Substitutions in a minibinder against a plasmid killer protein

The target was the plasmid maintenance system killer protein from Pasteurellaceae.

Target sequence: MIMHFACPDTKRFFNGERFVRFISCERLAIRKLQQLNAATSLEFLTKLPNNKLETTLYNHVSYYNLKINEQWSLLFLWDHNSPTDVKLVDMKEV

Starting binder: MPGLSAEEMLRRARELMEAAAPDNPEVAELREDFRELRSLAGEPAAEVLVGQYYRRLLRVLRRAQ

This is the structural model for those sequences.
């Protein structure tokens, strides 16, 4: 279960609020957020054949990067059995 | 979905998707999502996702009526 969102827009988006800037990735981003919320291990995320899980430096911290498309990724940290600090990020702005 | 197992939801989802309009893009996407999860049967996280995808399938089909 996602224990913490890094920004309020990602939390609102996951809870069903529509955002104009997220329209192009909305369906896939919600699916990946649901997968992240269900996961109890990073290994589960890598077993799903359509997932690309990498690491990325973001604000001087090494985040996990679950790729959505060429522009958008989910960045998150991992604490014990749960994703934390979850955010939907425009990688063109990183 | 009190009382439904993940296997029962997968079977019902298959039947519902077979009866749906064949060109519905949301159903086609869900069909692939369910197919992906069948290879992970028994995983606790996969069972959670089956429930979430099943609820979404029901919403998609209600809007299509």
């Amino acid at each position: 279960m996602i224990m913490h969102f890094a920004c309020p827009d990602t939390k609102r988006f996951f809870n069903g609020e529509r955002f104009v800037r997220f329209i192009s990735c909305e369906r896939l981003a919600i699916r990946k957020l649901q997968q992240l919320n269900a996961a109890t291990s990073l290994e589960f995320l890598t077993k799903l054949p359509n997932n690309k899980l990498e690491t990325t430096l973001y604000n001087h911290v090494s985040y996990y990067n679950l790729k959505i498309n060429e522009q958008w990724s989910l960045l998150f940290l991992w604490d014990h059995n749960s994703p934390t600090d979850v955010k939907l990020v425009d990688m063109k702005e990183v | 979905m009190p009382g439904l197992s993940a296997e029962e939801m997968l079977r019902r989802a298959r039947e519902l998707m077979e009866a749906a309009a064949p060109d519905n893009p949301e159903v086609a996407e869900l069909r692939e999502d369910f197919r992906e999860l069948r290879s992970l049967a028994g995983e606790p996280a996969a069972e959670v996702l089956v429930g979430q995808y099943y609820r979404r399938l029901l919403r998609v089909l209600r809007r299509a009526q």

Every structure and binding effect described here was computed, and nothing was measured.

1. The first mutant was P25A/E43D. The binder's P25, in helix 2, had no lasting contact with the target, while its loop residue E43 formed a salt bridge with target K47. Predicted affinity rose, and this mutant became the parent, the base for further substitutions. The shorter D43 lay against target F44 instead of pairing with K47, though neither substitution could be credited alone.

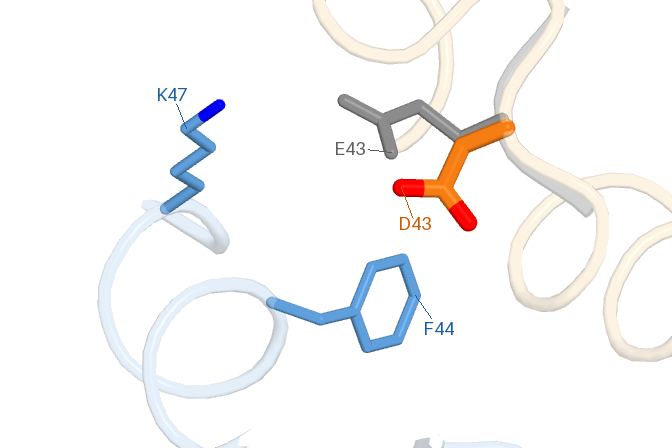
E43D beside target F44 and K47, with the old side chain gray, the new one orange and target residues blue. Dashes in these pictures mark polar contacts in a single prediction; the text goes by what most predictions agree on, which may be fewer bonds.

2. A45P/Y53D changed helix 3, where A45 had touched target A38 and F44, and Y53 had rested against target R31. Computed binding went down sharply, and the parent was kept. No reliable complex emerged. Proline may have distorted the helix, or the tyrosine may have been missed.

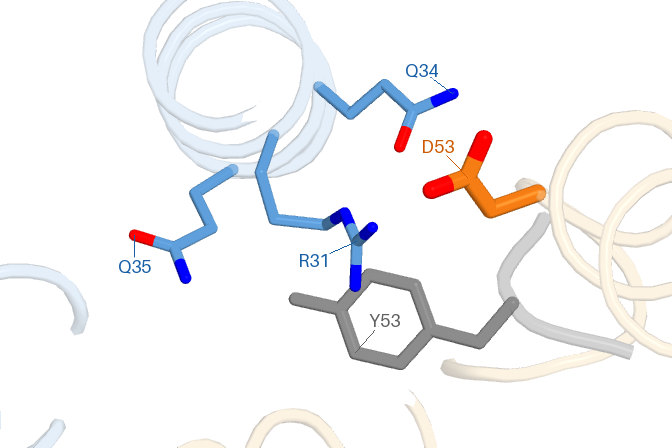
Y53D laid onto the parent's pose, near target R31, Q34 and Q35.

3. Y53D alone replaced the ring lying against target R31. Predicted affinity rose greatly, making this the new parent. D53 formed a salt bridge with R31, as did binder E36, which also gained a hydrogen bond to target Q35. Surrounding the arginine with negative charge apparently outweighed the loss of hydrogen bonds to target N50. The result also implicated A45P in the previous failure.

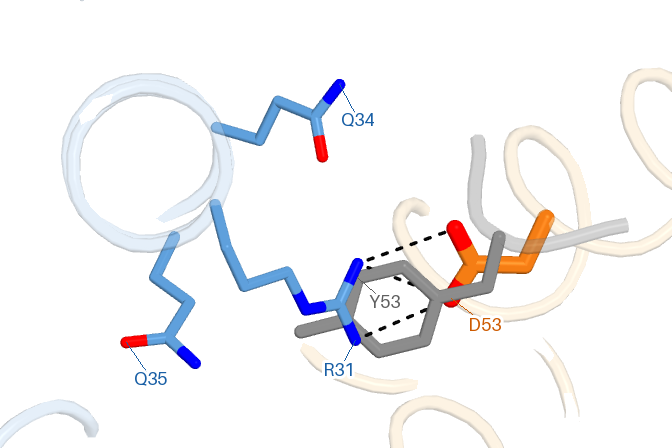
Y53D with target R31, Q34 and Q35.

4. L49F enlarged a helix 3 leucine nestled among target Q34, Q35, A38 and F44. The result was a steep fall in predicted affinity, so leucine stayed. The binder could not be placed with confidence, suggesting that the space was too tight for a rigid aromatic ring.

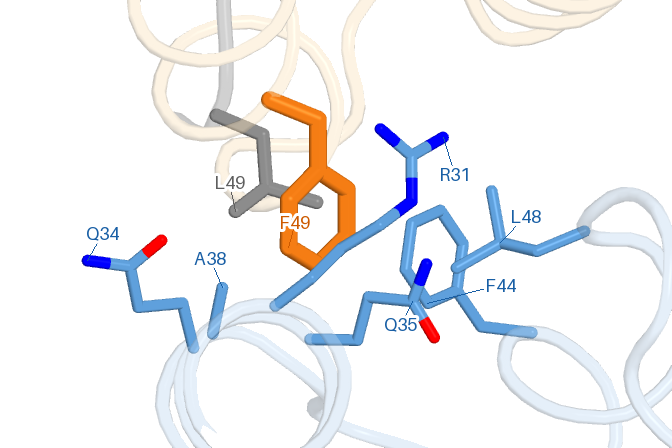
L49F among target Q34, Q35, A38 and F44.

5. L49W/D53K altered that same leucine along with the aspartate paired with target R31. Computed binding went far down, and both substitutions were dropped. There was no trustworthy structure to inspect, but tryptophan could have crowded the site, and lysine could have repelled the arginine.

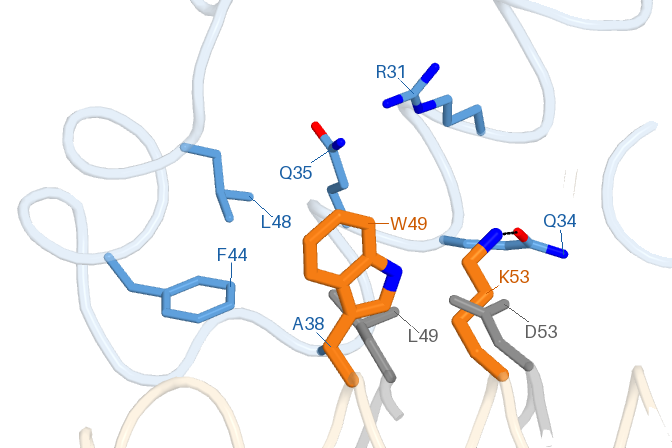
L49W/D53K near target R31, Q35, A38 and F44.

6. S39G removed the side chain of a binder loop serine that made no consistent target contact. Computed binding went up, and the parent took on G39. Glycine made no steady contact either, but nearby D43 gained a salt bridge with target K47. A more flexible loop may have settled better, although the contacts did not establish the cause.

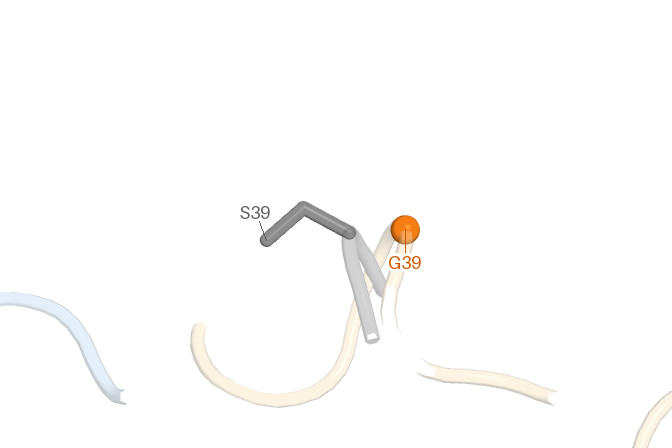
S39G, with no target residue close enough to be drawn.

7. In helix 3, V48I/Q52Y replaced a valine touching target A38 and a glutamine grazing target Q34. Predicted affinity fell heavily, and the parent stood. I48 still met A38 and Y52 leaned on Q34, but binder E36 lost its hydrogen bond to target Q35, and D43 its bridge to target K47. Extra bulk at either position may have shifted the binder.

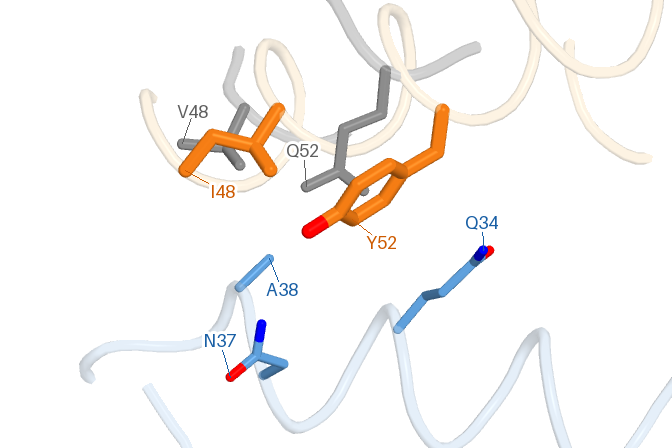
V48I/Q52Y beside target Q34, N37 and A38.

8. D33N/L49P changed a helix 2 aspartate that bridged target R27 and R31, plus the leucine seated by target A38 and F44. A large fall in predicted affinity ruled out the pair, and the binding geometry was uncertain. Lost charge, a proline within helix 3, or both could have been responsible.

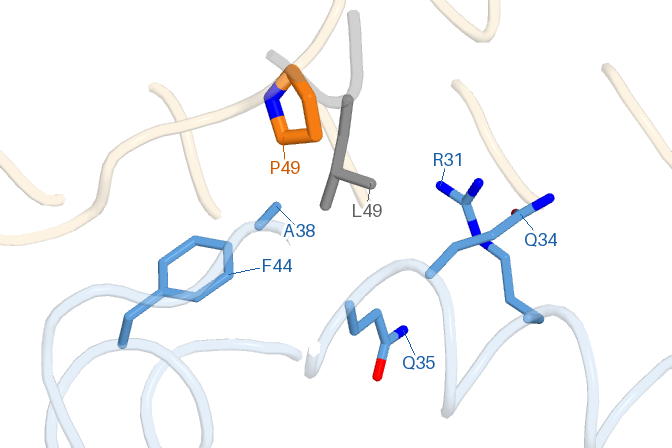
L49P laid onto the parent's pose, near target Q34, Q35, A38 and F44.

9. A45G took away the methyl group that sat against target A38 and F44. Computed binding went down, so alanine was retained. G45 only brushed target A38, T40 and F44, and binder A46 and L49 lost their hold on F44. The methyl probably filled out this hydrophobic patch and helped steady the helix.

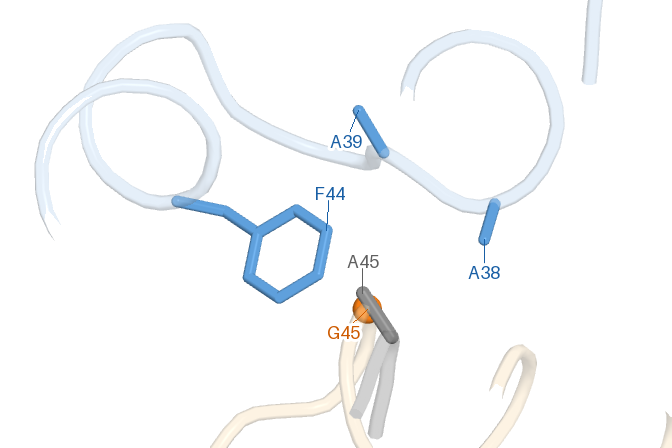
A45G facing target A38, A39 and F44.

10. D53Y restored the original tyrosine in place of the aspartate bridging target R31. Predicted affinity fell a long way, and D53 remained. Y53 lay along R31 and hydrogen-bonded to target Q35, but the salt bridges from binder D33 to target R27 and from E36 to R31 vanished. The aspartate seemed to support a wider charged network, for which regained bonds to target N50 were poor compensation.

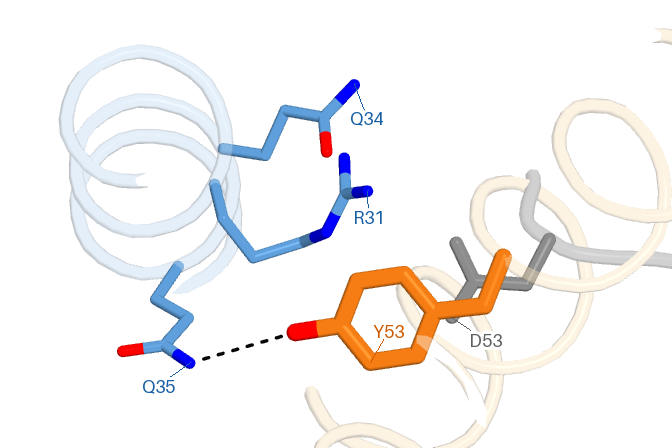
D53Y with target R31, Q34 and Q35.

11. R56K exchanged a helix 3 arginine that sat near another positive charge, target R31. Computed binding was essentially unchanged, and the parent kept R56. K56 had no persistent target contact, so any repulsion it relieved was probably minor.

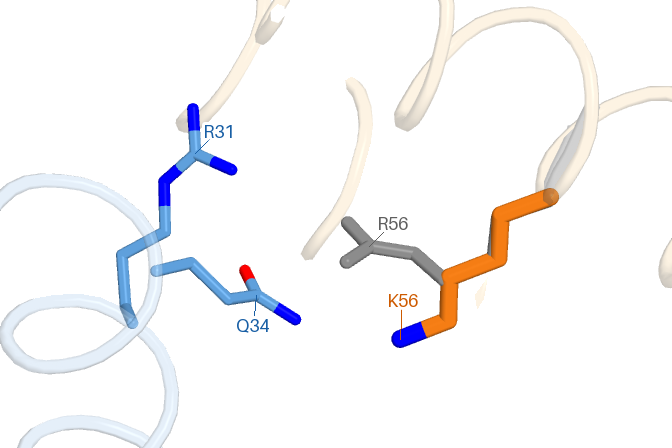
R56K near target R31 and Q34.

12. D43Y replaced the loop aspartate that touched target F44 and paired with target K47. Predicted affinity held about level, and the substitution was not carried forward. Y43 rested against both residues. Either that packing made up for the salt bridge, or the bridge had contributed little.

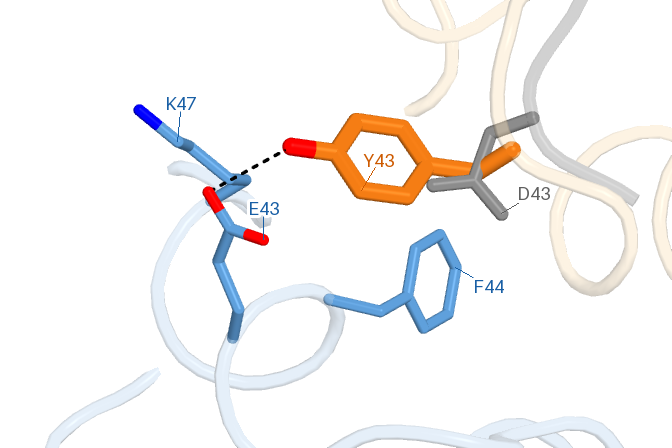
Binder substitution D43Y beside target E43, F44 and K47.

13. A45D/L49A changed binder residues that both contacted target A38 and F44. Computed binding went down severely, leaving the parent in place. No convincing bound arrangement was found. A charge against a hydrophobic surface and a gap left by the leucine were both plausible causes.

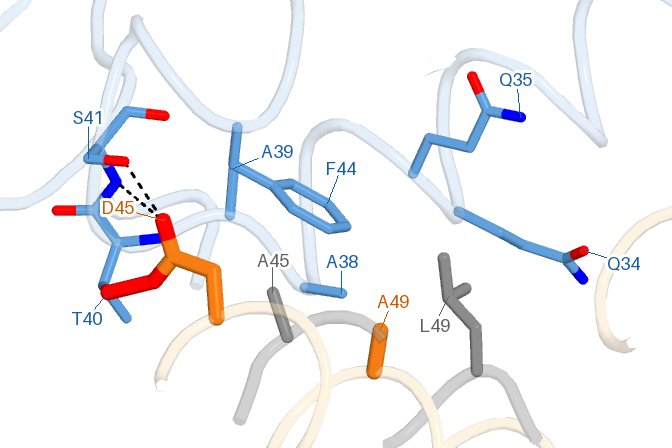
A45D/L49A opposite target Q34, Q35, A38 and F44.

14. E36Y replaced a helix 2 glutamate that bridged target R31, hydrogen-bonded to target Q35 and lay against target L48 and P49. Predicted affinity fell sharply, and the mutant was set aside. Y36 preserved the packing but neither polar interaction, and binder E29 and D33 lost contacts with target R27. Packing alone appeared insufficient here.

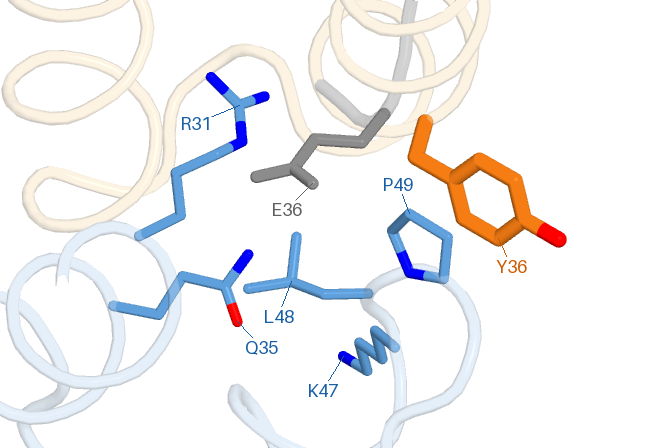
E36Y among target R31, Q35, L48 and P49.

15. Q52M swapped the glutamine that skimmed target Q34. There was little change in computed binding, so Q52 stayed. Methionine made fuller contact with Q34 to no evident benefit. This tolerance hinted that the trouble with V48I/Q52Y came from the isoleucine or the aromatic ring, rather than from losing glutamine.

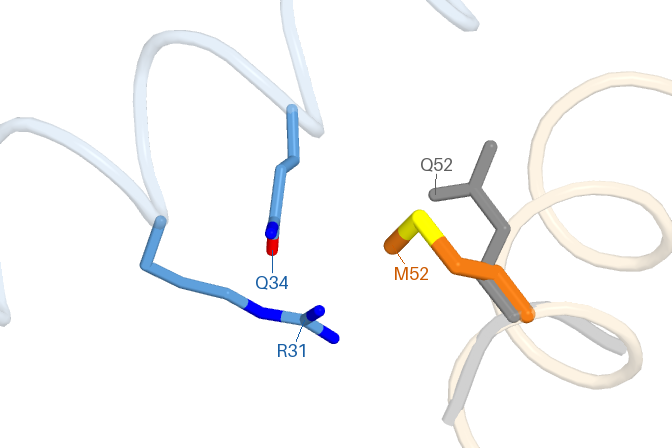
Q52M beside target R31 and Q34.

16. E36N put a shorter, neutral amide in place of the glutamate that reached target R31 and Q35. Computed binding went down steeply, and the parent was unchanged. N36 touched only target P49, and the binder again lost contacts with target R27. Asparagine probably lacked both the reach and the charge needed.

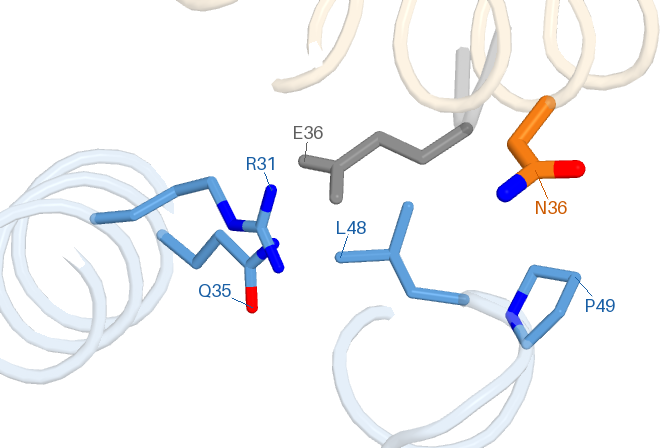
E36N with target R31, Q35, L48 and P49.

17. E36Q/R56I changed the glutamate paired with target R31 and the binder arginine close to that same residue. Predicted affinity fell far below the parent's, and neither substitution was kept. Q36 met target P49 and N50, while I56 grazed target Q34. Since glutamine is about as long as glutamate, lost charge was a likely cause, although R56I could have contributed.

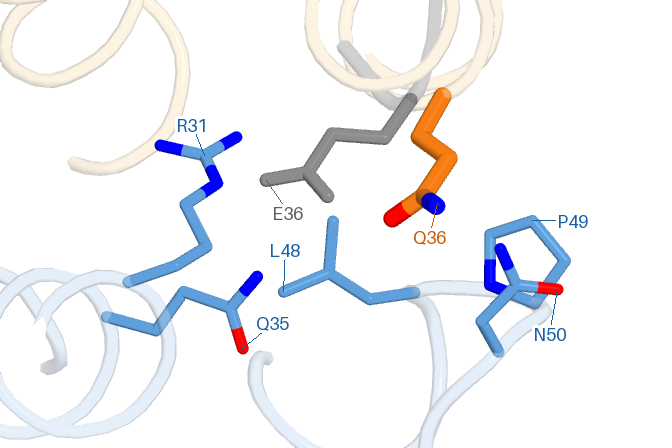
E36Q near target R31, Q35, P49 and N50.

18. L37D/A45Y replaced a helix 2 leucine lightly touching target R31 and L48, and the alanine against target A38 and F44. Computed binding went down by a wide margin, and the pair was discarded. With no dependable structure, the cause stayed open: aspartate may have destabilized the binder's fold, or tyrosine may have been too large.

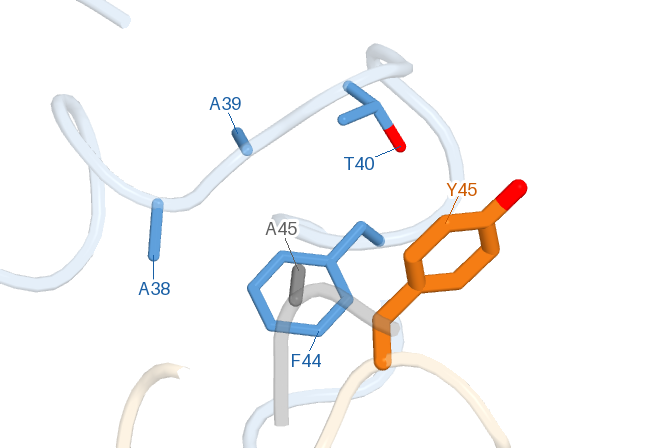
A45Y facing target A38, A39, T40 and F44.

19. E36L placed a hydrophobic side chain where glutamate had engaged target R31, Q35, L48 and P49. The fall in predicted affinity was large, and E36 was retained. L36 contacted only P49, and binder D33 lost its bridge to target R27. As with the other neutral replacements, the missing carboxylate seemed to loosen the surrounding network.

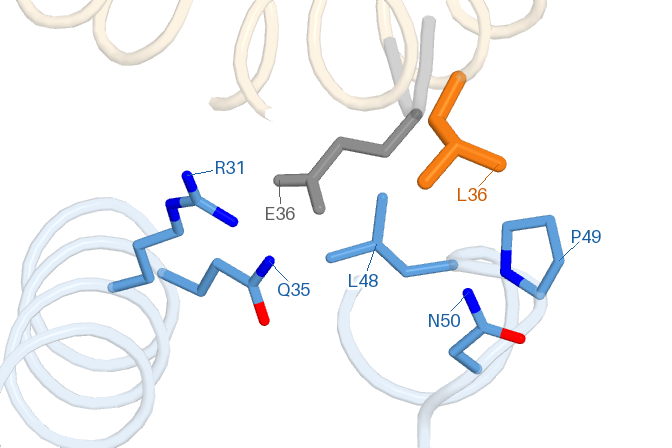
E36L among target R31, Q35, L48 and P49.

The best design overall was mutant 6, which carried P25A/S39G/E43D/Y53D and had far higher predicted affinity than the starting binder.

Final sequence: MPGLSAEEMLRRARELMEAAAPDNAEVAELREDFRELRGLAGDPAAEVLVGQDYRRLLRVLRRAQ

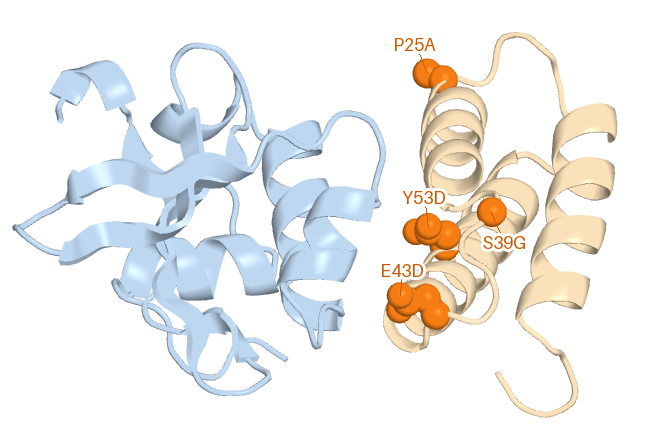
The final complex, with the target pale blue, the binder pale orange and side chains that differ from the start as orange spheres.

Against this target, the predictions favored an acidic cluster facing its R27 and R31. Binder E29 and D33 paired with R27, while D33, E36 and D53 surrounded R31. The clearest evidence was for aspartate over tyrosine at 53 and for glutamate at 36, where every mutant with a neutral residue fared much worse.

They also favored a snug hydrophobic fit around target A38 and F44, with alanine at binder position 45 and leucine at 49, flanked by A46 and V48. In the binder's loop, glycine was preferred to serine at 39, and L40 lay against target K47 and L48. Binder positions 43, 52 and 56 tolerated the single substitutions tried, without gain. The changes to avoid were removing the negative charge at 36 or 53, putting an aromatic ring at 49, and placing glycine or proline at 45.